# Antibody Fv Variants Against a DUF1820 Domain-Containing Protein

Target, a DUF1820 domain-containing protein: MAAKPIYRVVFHQQGEVWELYAREIFQSDLWGFIEIEEFVFQDGSKLVVDPSADKLRHTFDGVTRSYLPINSIVRIDEVEREGPARAVKSEGRIAEFPRAPMPPPKGER

Starting Fv, numbered sequentially along each chain: VH: QVQLQESGPGLVKPSQTLSLTCSFSGFSFNTGFQLIGWIRQPSGKGLEWLAHILNSGLEIYNPSLKSRLTISKDTSKNQVSLKITSVTAADTAVYFCAHKEDGVPGFSYWGQGTLVTVSS VL: DIQMTQSTSSLSASVGDRVTITCRASQSIRKYLNWYQQKPGKAVKLLIYYASTLQSGVPSRFSGSGSGTDYTLTISSLQQEDFATYFCQQNKSIYFTFGQGTKLEIK

Folding the sequences together gives this model.
Amino acid sequence: MAAKPIYRVVFHQQGEVWELYAREIFQSDLWGFIEIEEFVFQDGSKLVVDPSADKLRHTFDGVTRSYLPINSIVRIDEVEREGPARAVKSEGRIAEFPRAPMPPPKGER
Amino acid sequence: QVQLQESGPGLVKPSQTLSLTCSFSGFSFNTGFQLIGWIRQPSGKGLEWLAHILNSGLEIYNPSLKSRLTISKDTSKNQVSLKITSVTAADTAVYFCAHKEDGVPGFSYWGQGTLVTVSS
Amino acid sequence: DIQMTQSTSSLSASVGDRVTITCRASQSIRKYLNWYQQKPGKAVKLLIYYASTLQSGVPSRFSGSGSGTDYTLTISSLQQEDFATYFCQQNKSIYFTFGQGTKLEIK
């Protein structure tokens, strides 16, 4: 029997760009979302150690389904085999905001 | 009111690249969950979905044709384009563009279609 | 990979008839099924989405039903303007597929 295709999904997550692999992607009952199921992670015993790949494998431990907003998705590719999961920080963030120089009120009276 | 209009070459020789343009008006293609897609119909046959592009820029291709297809958008011109490389007689069809509006999970608006014939 | 089959390629019917057109998916599509009407010289028209929801402006004589792999479009009392070709289309997958079409002809 032919194996299911593997999808490489690249998406924005909390100031990062994440790359994950899964065998099922389809339109969600929540319109505007894609459901991702059957996540695929490389066998850690054969791989170059990558902290973000380990972290993502741990983050998705016990997760059977995720819902991603379609507008967070950068690209979807059908691939022949899984690669390492990755999370990299997004570039181009501007982080300087003025801060109040003094602390907030001490409380009640 | 929503309008879509396809334009294409009419006649293309085998092995050349077919270029199609969908010009649209009556909506903004920049928010929500929207698609503009390309569907073709050979004479006397059914509809075949080729590709679509989301307002976000995500491109999805029919996997049986993916190596020959390129979809793109130009938001400043309200246009979506499709290219098909290495055409043969099997690519002779009427080509439609269609819009999936936000909140409706089907193609709610279609162009009238443009006939493309691949012939020597 | 999801194949859509409309087993009947054409139907003959008279004005006033009740008509049912069927569509089968090769796997469950969880009601992600749309129906379209095509007439020569006219833009394709969305009739029904999500198996049973009627598109705005579509007459109430059109209805859809089904779940899993089996879906139907019903016209409760056929009108002269309903003679057309009808296509089902699934959007459960990110890859869309259409049925082959059912042509509805005047008897």

Every structure and binding outcome here comes from computation, not measurement.

## Design 1

Problem: The starting Fv is the first parent. What does heavy Phe33→Val, in CDR-H1, do to it?

Solution: Predicted affinity increases. Phenylalanine rests against target Ile70; with valine, the pose shifts and the side chain meets both Ile70 and target Pro98. The smaller hydrophobic group may let the loop settle more snugly. This design becomes the parent.

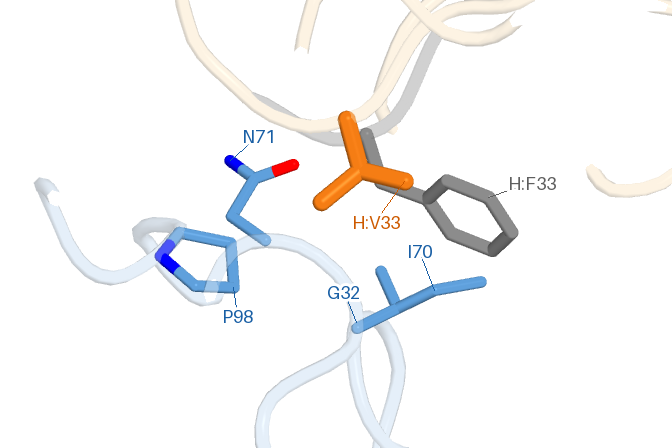
Heavy Phe33→Val, with the old side chain in gray, the new one in orange, and target Ile70, Asn71 and Pro98 in blue. These views use one predicted model apiece and draw its polar contacts as dashes; a bond that most other predictions lack is treated as absent in the text.

## Design 2

Problem: How does heavy Leu54→Glu, in CDR-H2, compare with the parent?

Solution: The calculation strongly disfavors it. Leucine covers target Ile70, whereas the glutamate variant cannot be placed reliably on the target. Burying a carboxylate against that nonpolar side chain is probably costly. Leucine stays.

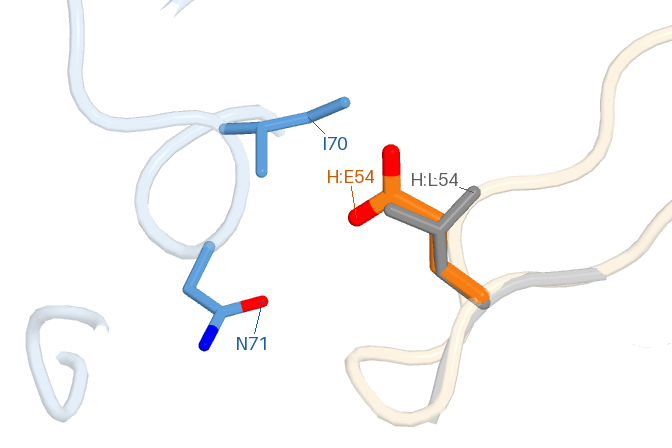
Heavy Leu54→Glu, overlaid on the parent's pose beside target Ile70 and Asn71.

## Design 3

Problem: What follows from heavy Gly32→Leu in CDR-H1?

Solution: Predicted affinity decreases sharply. The glycine backbone hydrogen-bonds to target Asn71, and with leucine no dependable binding mode emerges. The loop may need the space or the backbone angles that glycine allows, so the swap is dropped.

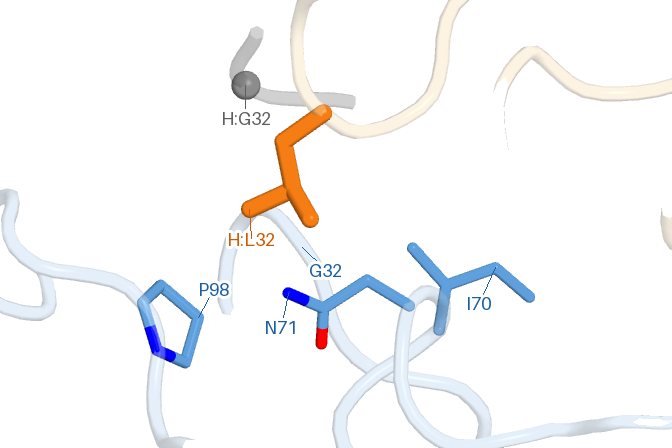
Heavy Gly32→Leu with target Ile70, Asn71 and Pro98.

## Design 4

Problem: In CDR-L3, what is the effect of light Lys92→His?

Solution: Predicted affinity is essentially unchanged. Either residue lies against target Phe26 and makes a main-chain hydrogen bond with the backbone of target Gln27. That bond needs no particular side chain, which may explain the tolerance. The parent keeps lysine.

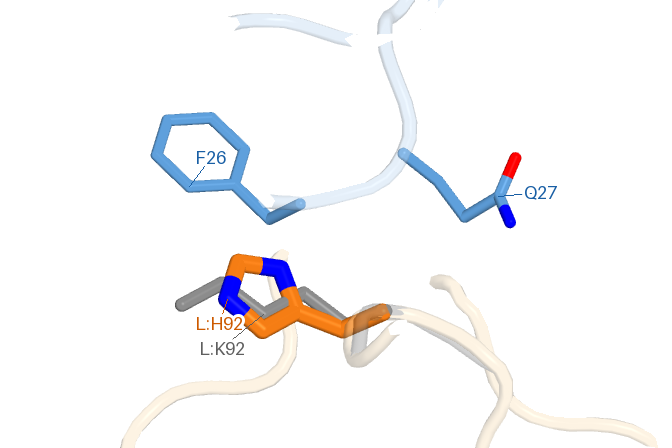
Light Lys92→His beside target Phe26 and Gln27.

## Design 5

Problem: Heavy Asp102→Arg reverses a charge in CDR-H3. How does it fare?

Solution: It is disfavored by the calculation. Aspartate only grazes target Arg99, and arginine finds no lasting partner. Losing a small acidic residue near a positive charge could matter, though so faint a contact is weak evidence. Aspartate is retained.

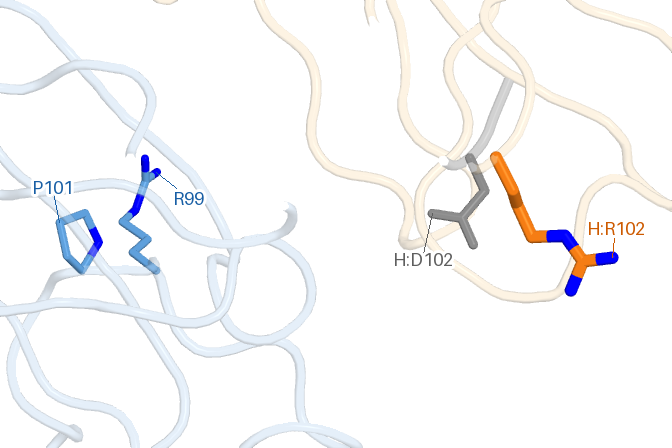
Heavy Asp102→Arg with target Arg99 and Pro101.

## Design 6

Problem: What happens with light Ile94→Ser in CDR-L3?

Solution: A large decrease in predicted affinity follows. Isoleucine sits against Ile25 and Ile76 on the target's strands, while the serine variant's placement is uncertain. Serine is probably too short and polar to cover this hydrophobic patch. The parent stands.

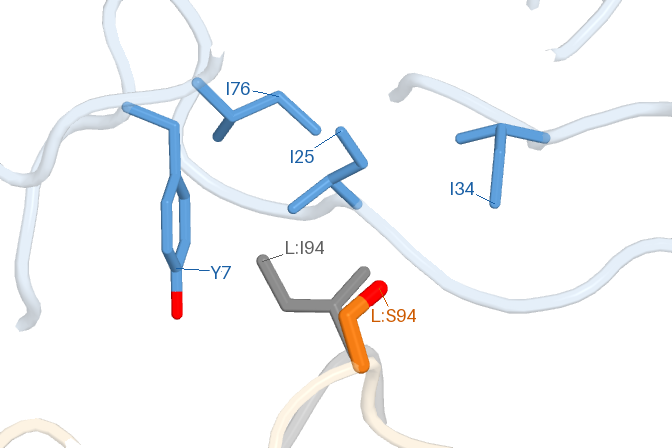
Light Ile94→Ser, overlaid on the parent's pose among target Tyr7, Ile25, Ile34 and Ile76.

## Design 7

Problem: How does the calculation treat light Tyr32→His in CDR-L1?

Solution: The calculation favors it. Tyrosine leans on target Gln27 and hydrogen-bonds to target Asp29 and to the target backbone at Ser28 and Asp29. In a shifted pose, histidine keeps the Gln27 packing and the Asp29 bond but gives up the backbone bonds. A smaller polar ring may fit this target loop better, although the contacts alone do not explain the gain. This design becomes the parent.

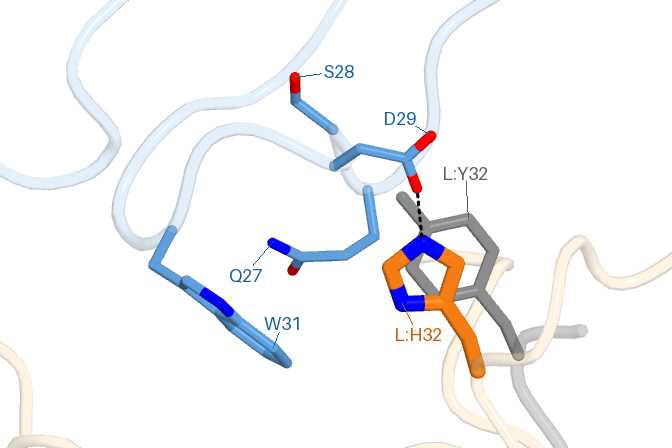
Light Tyr32→His with target Gln27, Ser28, Asp29 and Trp31.

## Design 8

Problem: Heavy Ser56→Thr adds a methyl group in CDR-H2. What results?

Solution: Predicted affinity holds about level. Serine and threonine both rest on target Asn71, and the added methyl brings no new partner. Serine remains.

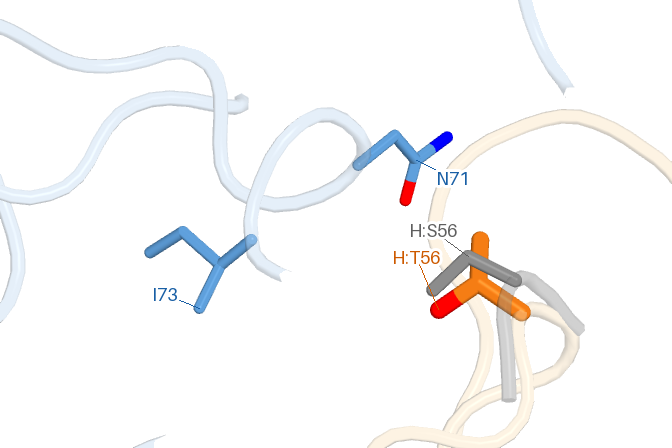
Heavy Ser56→Thr near target Asn71 and Ile73.

## Design 9

Problem: What does heavy Ser56→His do at the same position?

Solution: The calculation shows no clear preference. Histidine preserves serine's packing against target Asn71 and adds hydrogen bonds to that residue and to the target backbone at Ile70 and Ile73. These may only repay the cost of stripping water from the polar groups. The swap is not kept.

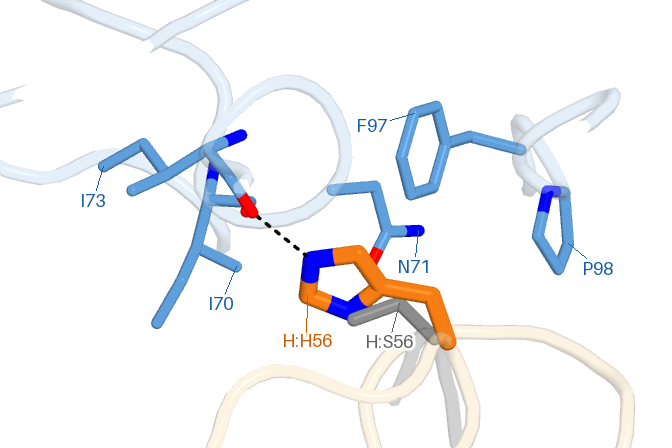
Heavy Ser56→His with target Ile70, Asn71 and Ile73.

## Design 10

Problem: How does light Arg30→Thr, in CDR-L1, affect the design?

Solution: Predicted affinity hardly moves. Arginine lies against target Phe26 and forms salt bridges with target Asp29 and Glu35, whereas threonine merely brushes Asp29. The charge pairs seem to add little overall, perhaps because water competes for them. Arginine stays.

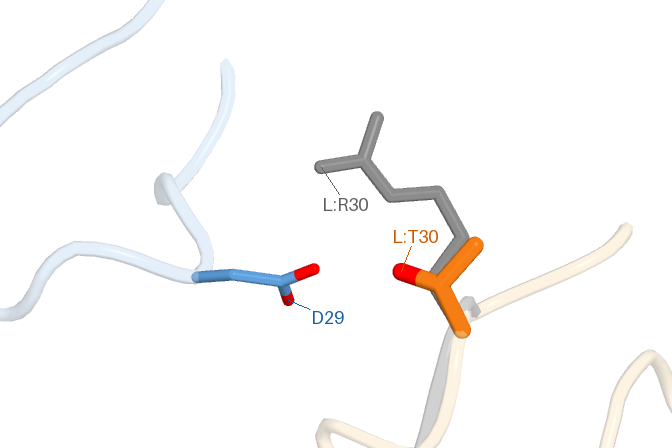
Light Arg30→Thr near target Asp29.

## Design 11

Problem: What is the outcome of heavy Leu58→Asn in CDR-H2?

Solution: Predicted affinity decreases steeply. Leucine presses against target Ile73 and Arg75, and asparagine leaves the complex without a trustworthy pose. The residues are similar in size, so nonpolar contact with Ile73 and the carbon chain of Arg75 is probably what matters. Leucine is retained.

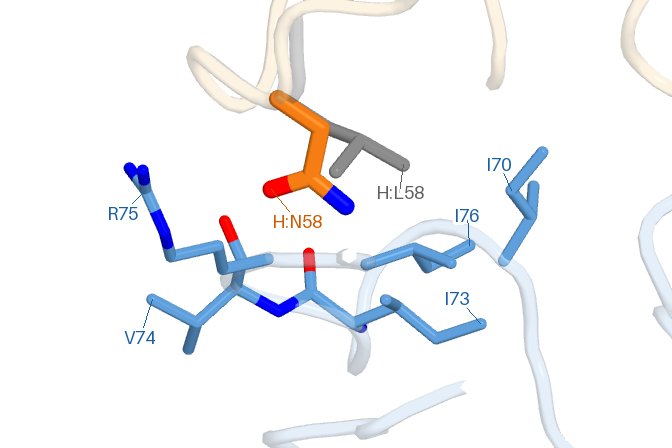
Heavy Leu58→Asn, overlaid on the parent's pose near target Ile70, Ile73 and Arg75.

## Design 12

Problem: Heavy Lys100→Gln removes a charge from CDR-H3. How does it fare?

Solution: Predicted affinity increases. Lysine has no persistent contact with the target, and glutamine only skims target Trp31, too little to explain the result. A neutral side chain may be easier to accommodate near the interface or may help shape the loop. This design becomes the parent.

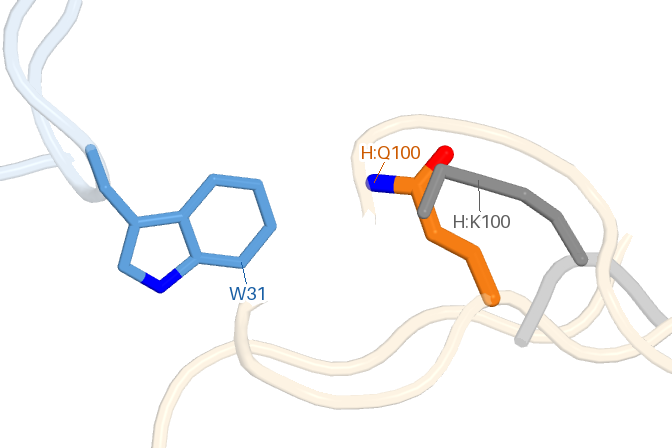
Heavy Lys100→Gln near target Trp31.

## Design 13

Problem: What does light Lys92→His do in the current parent?

Solution: Once again, the calculation rates it about even. Histidine preserves the contact with target Phe26 and the backbone bond with target Gln27. Light Arg30 also gains a hydrogen bond to the Gln27 backbone, without evident benefit. Lysine remains.

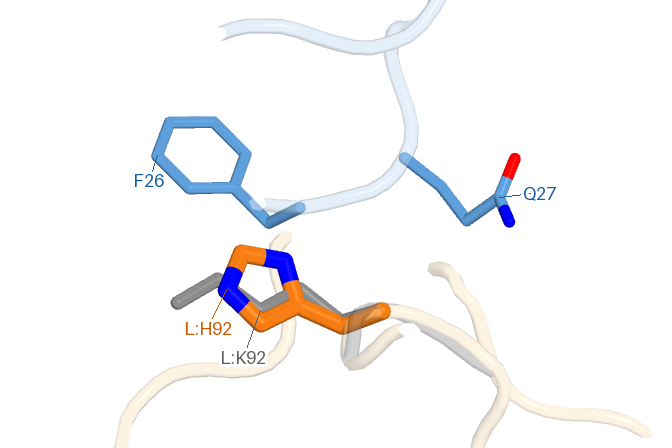
Light Lys92→His with target Phe26 and Gln27.

## Design 14

Problem: In CDR-H3, how does heavy Asp102→Met compare with the parent?

Solution: Predicted affinity decreases. In this parent, aspartate hydrogen-bonds to target Trp31, while methionine makes no stable contact. Heavy Val33 also loses its packing against Trp31, as does light Arg30 against target Phe26. Since arginine was disfavored too, the short carboxylate itself seems useful, possibly in positioning the loop. Aspartate stays.

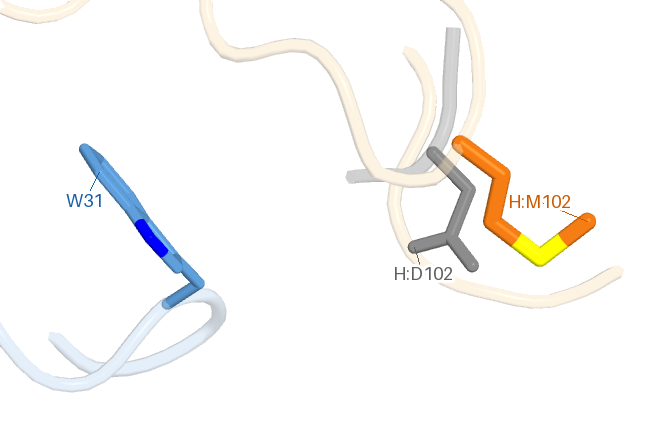
Heavy Asp102→Met beside target Trp31.

## Design 15

Problem: Light Arg30→Lys keeps a positive charge in CDR-L1. What results?

Solution: The swap is roughly neutral in the calculation. Arginine's contacts with target Phe26, Asp29 and Glu35 dwindle to a glancing touch on Asp29. Meanwhile, heavy Leu58 reaches target Ile70, and light Lys92 gains a hydrogen bond to the target Gln27 backbone. These could compensate, but threonine's similar outcome suggests that the salt bridges are dispensable. The parent stands.

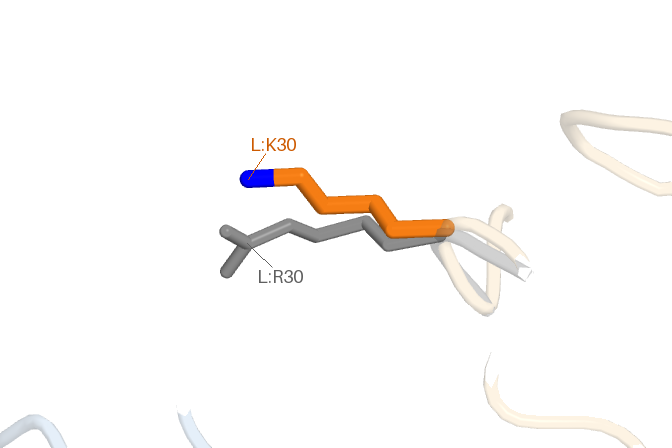
Light Arg30→Lys, with no target residue close enough to be drawn.

## Design 16

Problem: What comes of light Lys92→Tyr in CDR-L3?

Solution: Predicted affinity stays much the same. Like lysine, tyrosine meets target Phe26 and bonds through its backbone to target Gln27, although light Arg30 loses its own Phe26 contact. As with histidine, the main chain appears to matter more than side-chain identity. Lysine is retained.

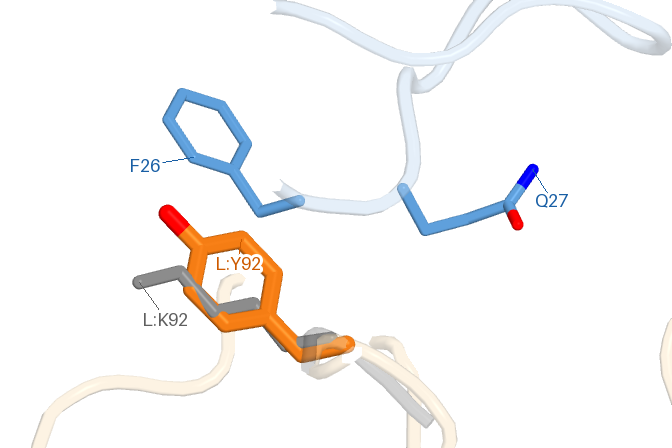
Light Lys92→Tyr beside target Phe26 and Gln27.

## Design 17

Problem: How does the design respond to heavy Pro105→Tyr in CDR-H3?

Solution: There is little change in predicted affinity. Proline rests on target Trp31. Tyrosine keeps that contact, reaches target Gln27 and hydrogen-bonds to the target backbone at Ser28, Asp29 and Trp31. The backbone of light Asn91 also gains a bond to Gln27, but light Arg30 now lies near target Arg65. That repulsion, or the loss of proline's rigidity, may offset the additions. Proline stays.

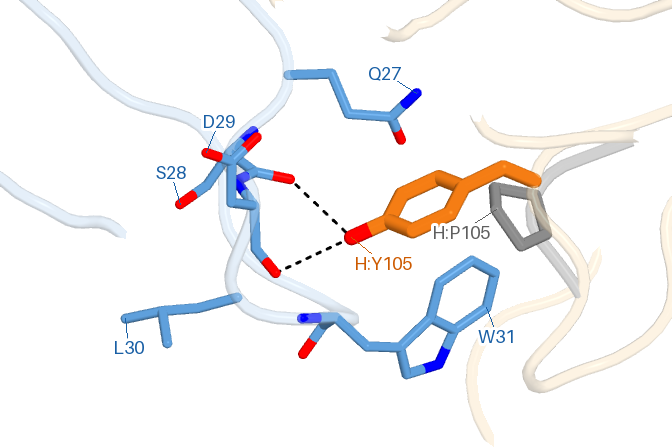
Heavy Pro105→Tyr with target Gln27, Ser28, Asp29 and Trp31.

## Design 18

Problem: What is the effect of heavy Val104→Ile, also in CDR-H3?

Solution: The calculation scarcely distinguishes it from the parent. Both side chains make only marginal contact with target Trp31, so the extra carbon probably has little surface to cover. Valine remains.

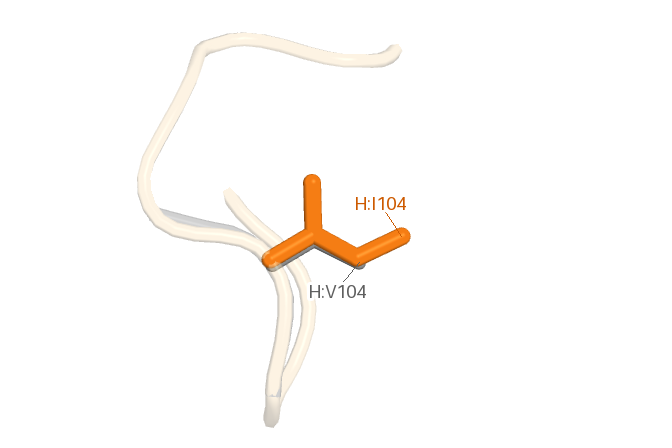
Heavy Val104→Ile, with no target residue near enough to be shown.

## The resulting Fv

Design 12 is the best overall. It carries heavy Phe33→Val, light Tyr32→His and heavy Lys100→Gln, and the calculation strongly favors it over the starting Fv, with a confidently modelled interface.

Final sequence: VH: QVQLQESGPGLVKPSQTLSLTCSFSGFSFNTGVQLIGWIRQPSGKGLEWLAHILNSGLEIYNPSLKSRLTISKDTSKNQVSLKITSVTAADTAVYFCAHQEDGVPGFSYWGQGTLVTVSS VL: DIQMTQSTSSLSASVGDRVTITCRASQSIRKHLNWYQQKPGKAVKLLIYYASTLQSGVPSRFSGSGSGTDYTLTISSLQQEDFATYFCQQNKSIYFTFGQGTKLEIK

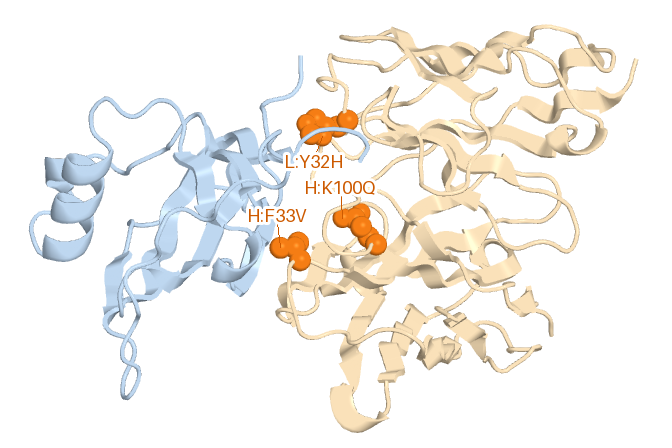
The whole final complex, with the target in pale blue, the binder in pale orange and the side chains that differ from the start as orange spheres.

## What this target wants from a binder

The predictions favor hydrophobic side chains over the target's isoleucines: heavy Leu54 on Ile70, heavy Leu58 on Ile73 and nearby Arg75, and light Ile94 on Ile76. They also favor glycine at heavy 32, whose backbone bonds to target Asn71, and aspartate at heavy 102, which bonds to target Trp31.

Around these anchors, the calculation prefers a compact valine at heavy 33 against target Trp31 and Ile70, histidine at light 32 against target Gln27 and Asp29, and neutral glutamine over lysine at heavy 100. Light Tyr50 bonds to target Asp29 and light Tyr95 meets target Tyr7 and Glu78, but their importance is untested.

Heavy 56, 104 and 105 and light 30 and 92 tolerate the swaps tried, and extra hydrogen bonds or salt bridges there bring no clear increase in predicted affinity. The predictions argue against replacing heavy Asp102 with a long basic or nonpolar residue, and most strongly against bulk at heavy 32 or polar side chains at heavy 54, heavy 58 and light 94.